Client: The target is an archaeal HEPN domain-containing protein: MKSKEKVDLFFERAENFLKGAQERFQDSDWDLTCFMAEQSAQLYLKAIILEKTGDFPKTHSIKELFSTLYNITKNERFKYNRQKLRFLEAAYFNARYFTISYDEKDAEDALKIVNEVKKLVGSIRSDKKKK

The starting antibody Fv, numbered sequentially along each chain, is: VH: QVQLVQSGAEVKKPGSSVKVSCKASGGTFLNYYIHWVRQAPGQGLEWMGEILPVRDDTDYNQRFKGRVTITADESTSTAYMELSSLRSEDTAVYYCARFRIGRGVYGIDIWGQGTLVTVSS VL: DIVMTQTPLSLSVTPGQPASISCRSSQSSSGFLSDGSLHWYLQKPGQSPQLLIYEISNRASGVPDRFSGSGSGTDFTLKISRVEAEDVGVYYCMQVSKDQDTFGQGTKLEIK

Consultant: Every structure and every change in binding here is a computed prediction, not a measurement.

Client: What happens with heavy-chain L to F at position 52 and light-chain G to D at position 36?

Consultant: The pair is predicted to be helpful and becomes the incumbent. Neither original residue has a steady target contact. Light-chain D36 now forms a salt bridge with target K84, while heavy-chain F52 only grazes target A90. Charge pairing is a plausible explanation, though the two effects cannot be separated.

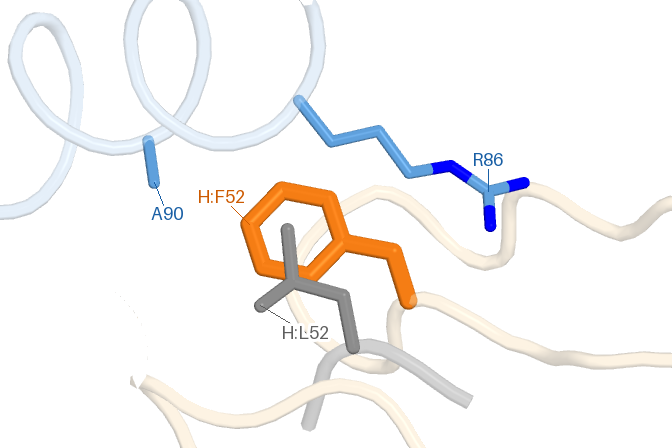
Heavy-chain L to F at position 52 beside target R86 and A90, with the old side chain gray, the new one orange and target residues blue. These views use one predicted model apiece and draw its polar contacts as dashes; only those that persist from model to model count as bonds in the text.

Client: How about heavy-chain H to L at position 35 with light-chain F to Y at position 32?

Consultant: This candidate is predicted to be harmless but no better, so the incumbent stays. Heavy-chain position 35 hardly meets the target either way. Light-chain F32 nestles against hydrophobic target F66, L85, V117 and L120, with backbone hydrogen bonds alongside. The more polar tyrosine lies against target R77, K119 and L120 instead, and the light-chain D36 salt bridge disappears. The contacts do not explain why this is tolerated.

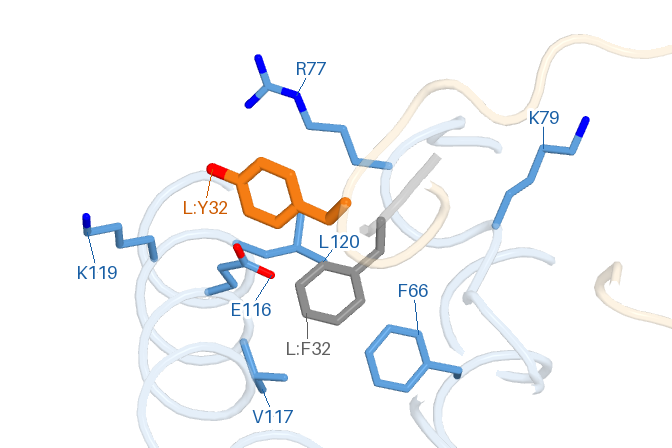
Light-chain F to Y at position 32, with target F66, R77, V117, K119 and L120.

Client: And light-chain S to T at position 34?

Consultant: That is predicted to be helpful, and it carries forward. Serine hydrogen-bonds to the backbone of target N81, whereas threonine rests against target Y80 and N81. Its extra methyl group probably fits this loop more snugly.

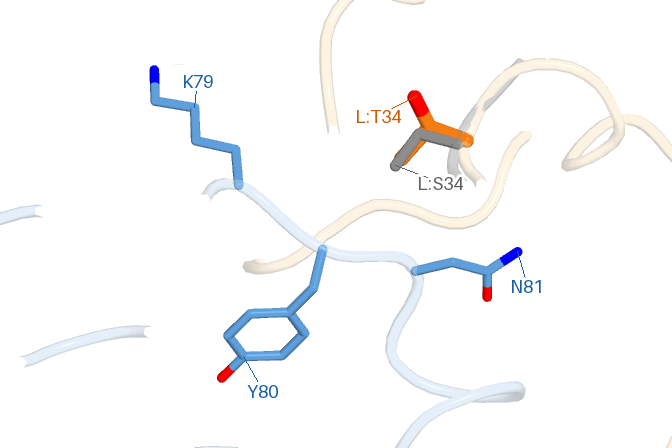
Light-chain S to T at position 34, with target K79, Y80 and N81.

Client: What of light-chain H to Y at position 39 and K to L at position 98?

Consultant: Together they are predicted to be harmful, and neither is kept. Light-chain Y39 touches target Q83 without histidine's hydrogen bond. Light-chain L98 still meets target K79 and Y80 but loses the backbone hydrogen bond to Y80. Either loss could matter.

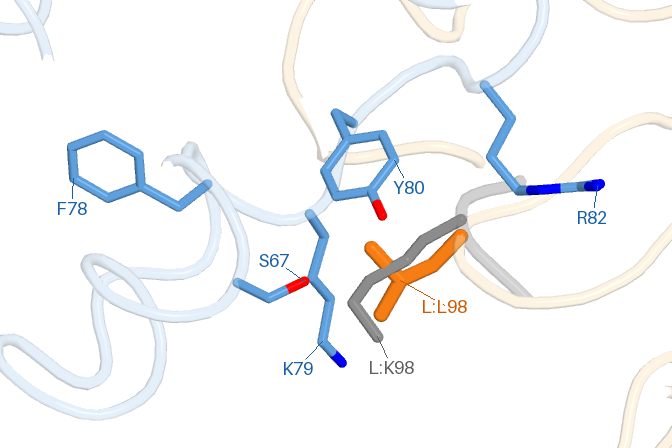
Light-chain K to L at position 98, with target F78, K79, Y80 and R82.

Client: Suppose the light chain takes S to E at position 30 and L to Q at position 33?

Consultant: The prediction is harmless, leaving the incumbent in place. Light-chain position 30 only skims target E76 and R77, before and after. Light-chain Q33 keeps the backbone hydrogen bond to target N81 and the contact with K84, but gives up target I113 and E116. That part of leucine's packing appears dispensable here.

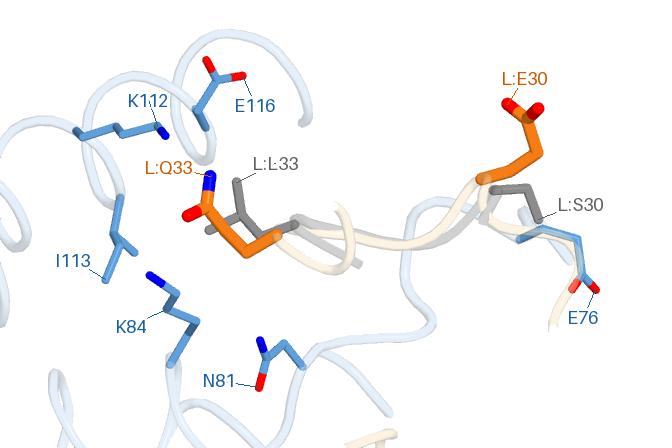
Light-chain L to Q at position 33 and S to E at position 30, with target E76, N81, K84, I113 and E116.

Client: How do heavy-chain R to L at position 55 and light-chain S to Q at position 30 fare?

Consultant: They are predicted to be harmful and are dropped. Heavy-chain R55 leans on target F93; leucine also reaches target R86 and E89, while heavy-chain W47 loses target R82. Light-chain position 30 remains peripheral. Replacing a positive side chain with a greasy one near acidic E89 may be the cost, although no candidate isolates it.

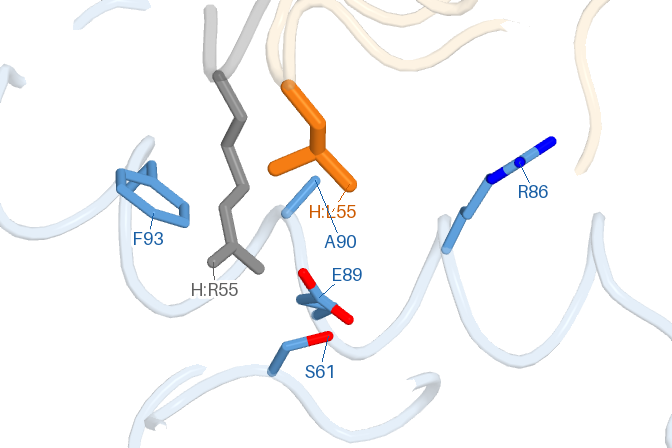
Heavy-chain R to L at position 55, with target R86, E89 and F93.

Client: What about heavy-chain N to L at position 31 with G to I at position 102?

Consultant: Predicted binding is about level, so the pair is harmless and is not adopted. Heavy-chain L31 trades a hydrogen bond to target N94 for packing against F93 and N94, keeping I100. Heavy-chain I102 reaches target I100 and Y102, where glycine offered little contact. Meanwhile, heavy-chain W47 and D59 lose target R82, so gains and losses may cancel.

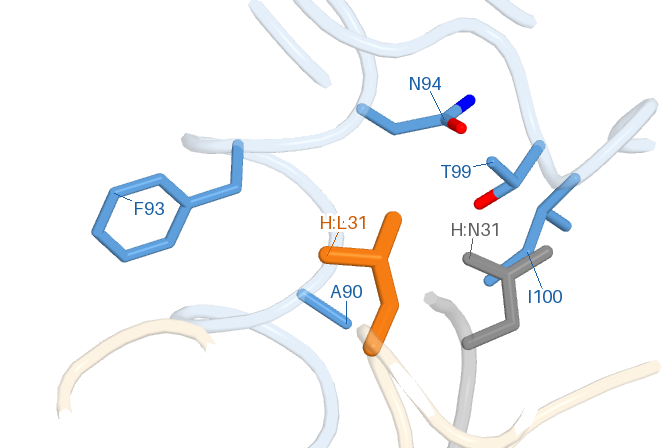
Heavy-chain N to L at position 31 near target F93, N94 and I100, with the old binder overlaid on the new pose.

Client: And light-chain K to L at position 98 by itself?

Consultant: Alone, it is also predicted to be harmful, and the incumbent stands. Leucine keeps target Y80 but loses K79, and the backbone hydrogen bond to Y80 vanishes again. That shared loss suggests lysine helps hold its loop in a bonding position. The separate effect of light-chain Y39 remains unknown.

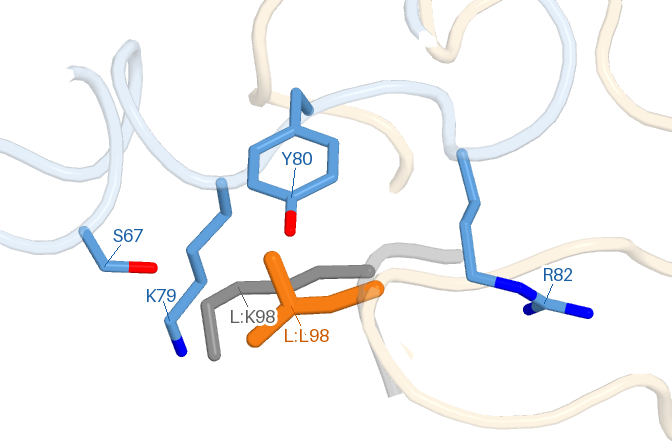
Light-chain K to L at position 98, with target S67, K79, Y80 and R82.

Client: What does light-chain S to T at position 30 do?

Consultant: It is predicted to be harmless, with no gain to carry forward. Both side chains merely brush target E76 and R77, so the added methyl seems to have little to engage. Heavy-chain D57 and D59 lose salt bridges to target R86 and R82, respectively, without an evident penalty.

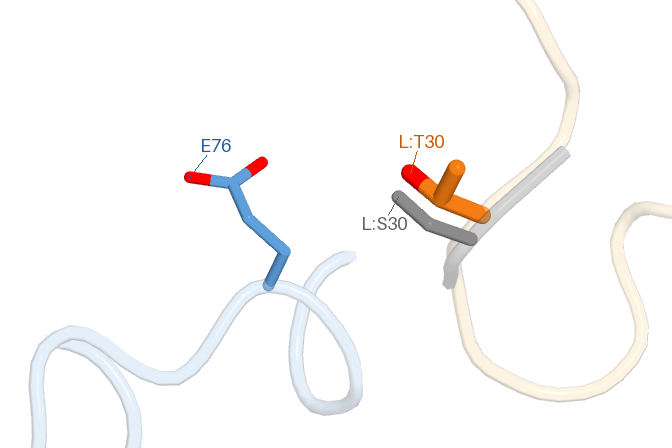
Light-chain S to T at position 30, beside target E76.

Client: And heavy-chain Y to Q at position 33?

Consultant: This too is predicted to be harmless, and the incumbent is unchanged. Glutamine preserves tyrosine's contact with target R86 and adds a hydrogen bond to target Q83. Light-chain H39 loses its own bond to Q83, so one polar partner may simply replace another.

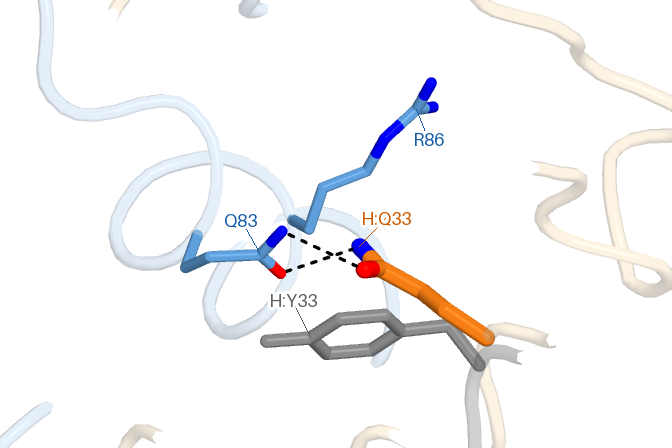
Heavy-chain Y to Q at position 33, with target Q83 and R86.

Client: What follows from light-chain F to L at position 32 and L to K at position 33?

Consultant: This candidate is predicted to be very harmful and is discarded. Both new residues rest only on target E116. The hydrophobic contacts with target F66, L85, I113, V117 and L120 go, as do the backbone hydrogen bonds to R77, K79 and N81. Each position tolerates a substitution in an earlier candidate, so the damage may come from these particular side chains or from loosening both neighbours at once.

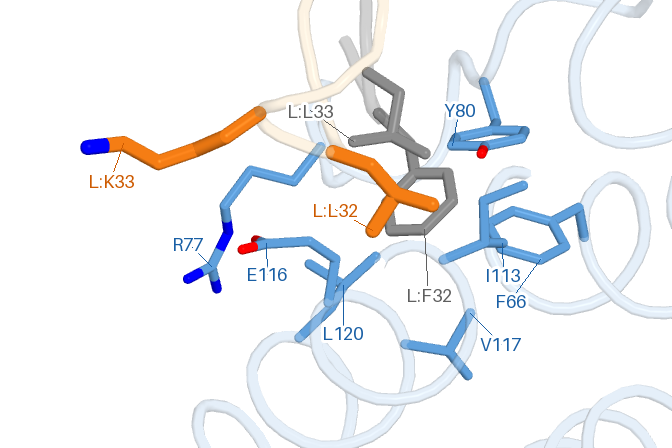
Light-chain F to L at position 32 and L to K at position 33, with target F66, I113, E116, V117 and L120.

Client: How about heavy-chain R to W at position 103 and light-chain L to I at position 33?

Consultant: The predicted effect is severely harmful, so neither stays. Light-chain I33 retains leucine's contacts, though neighbouring T34 loses target Y80. Heavy-chain R103 lightly touches target D103 and D106, and tryptophan only grazes D106. These small shifts do not explain so large a drop. Lost attraction to the acidic patch, or strain from isoleucine's branching near the backbone, could contribute.

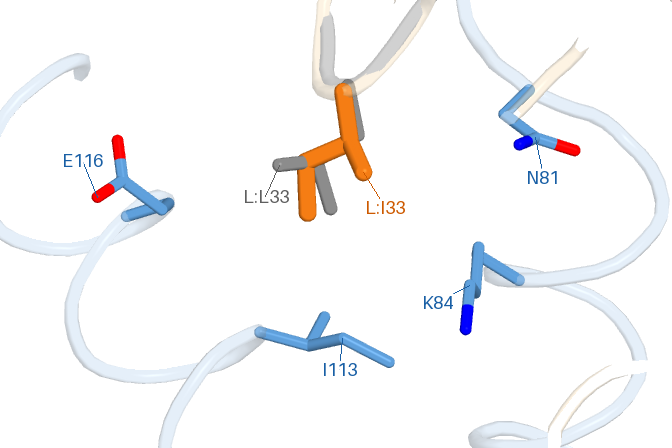
Light-chain L to I at position 33, with target N81, K84, I113 and E116.

Client: And heavy-chain N to R at position 31?

Consultant: It is predicted to be harmless and does not displace the incumbent. Arginine keeps the contact with target I100 and lies against target N94 without asparagine's hydrogen bond. As with leucine here, packing seems an adequate replacement.

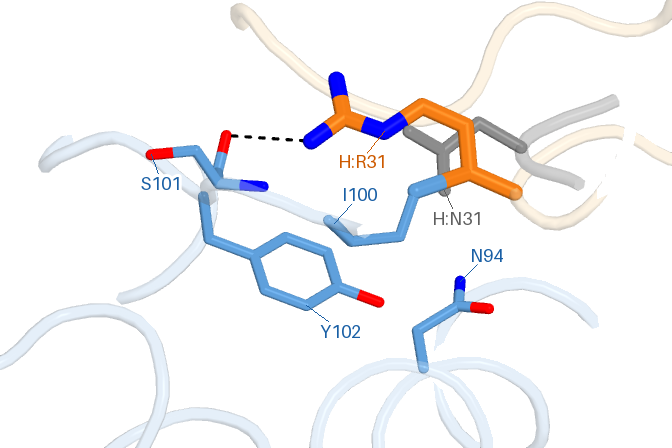
Heavy-chain N to R at position 31, with target N94, I100, S101 and Y102.

Client: What about heavy-chain Y to F at position 106 with light-chain T to L at position 34?

Consultant: These are predicted to be helpful, giving a new incumbent. Heavy-chain Y106 has no steady contact in the previous incumbent, whereas phenylalanine settles against target Q83, K84, F87 and D109. Light-chain L34 keeps target Y80 and N81 and adds K79. Shedding a hydroxyl at each site may allow closer packing, but neither substitution can take sole credit.

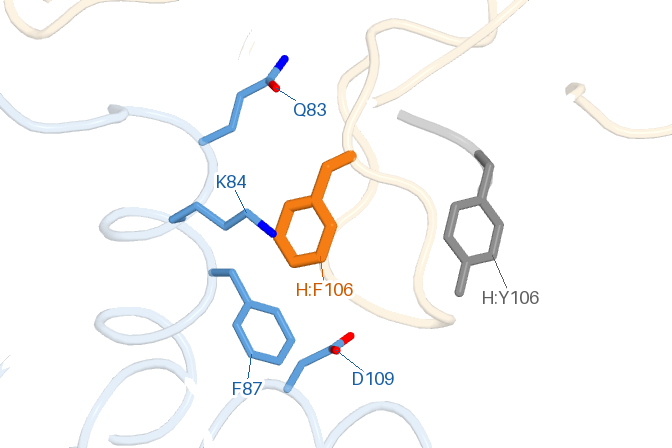
Heavy-chain Y to F at position 106 near target Q83, K84, F87 and D109, with the old binder overlaid on the new pose.

Client: And light-chain V to D at position 96?

Consultant: That substitution is predicted to be harmful and is left out. Valine sits against target R82 and Q83. Aspartate keeps only Q83, forming no salt bridge with R82, and light-chain H39 loses its hydrogen bond to Q83. An unpaired charge probably suits this packed site poorly.

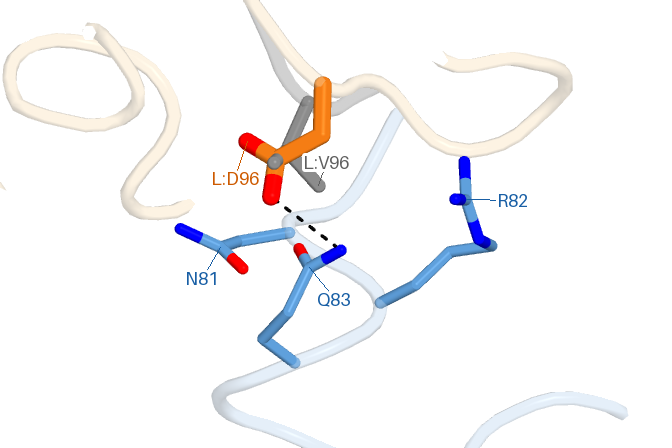
Light-chain V to D at position 96, with target N81, R82 and Q83.

Client: Which design ranks highest overall?

Consultant: It carries heavy-chain F52 and F106 with light-chain L34 and D36. It is predicted to bind far better than the start, with a confidently modelled interface. Its sequence is: VH: QVQLVQSGAEVKKPGSSVKVSCKASGGTFLNYYIHWVRQAPGQGLEWMGEIFPVRDDTDYNQRFKGRVTITADESTSTAYMELSSLRSEDTAVYYCARFRIGRGVFGIDIWGQGTLVTVSS VL: DIVMTQTPLSLSVTPGQPASISCRSSQSSSGFLLDDSLHWYLQKPGQSPQLLIYEISNRASGVPDRFSGSGSGTDFTLKISRVEAEDVGVYYCMQVSKDQDTFGQGTKLEIK

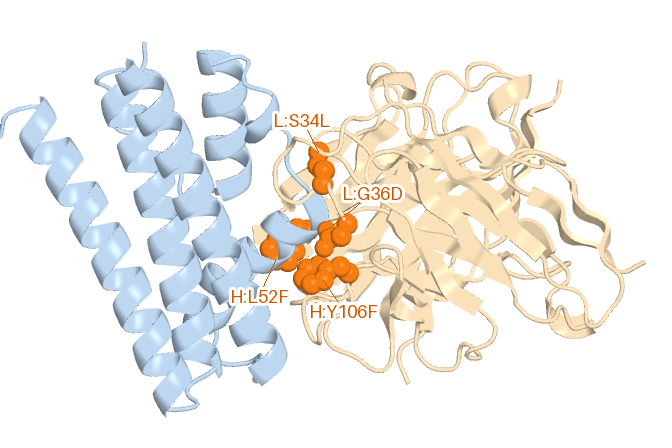
The whole final complex, with the target pale blue, the binder pale orange and side chains that differ from the start as orange spheres.

Client: So what does this target want from a binder?

Consultant: The predictions favor nonpolar packing supported by matched charges. Light-chain F32 and L33 cover the target's hydrophobic helical patch, light-chain L34 follows its K79 to N81 loop, and heavy-chain F106 and F52 place rings against target F87 and F93, respectively. Acidic heavy-chain E50, D57 and D59 and light-chain D36, E55 and D101 meet the target's basic K63, R82, K84 and R86.

They also favor keeping light-chain K98 and a small nonpolar residue like V96. Heavy-chain R55 and R103 and light-chain H39 look worth preserving, though that evidence comes from paired substitutions. Heavy-chain position 31 and light-chain position 30 appear more permissive. The changes to avoid, by these predictions, are leucine at light-chain position 98, an acid at light-chain position 96, and stripping the contacts of light-chain F32 and L33 together.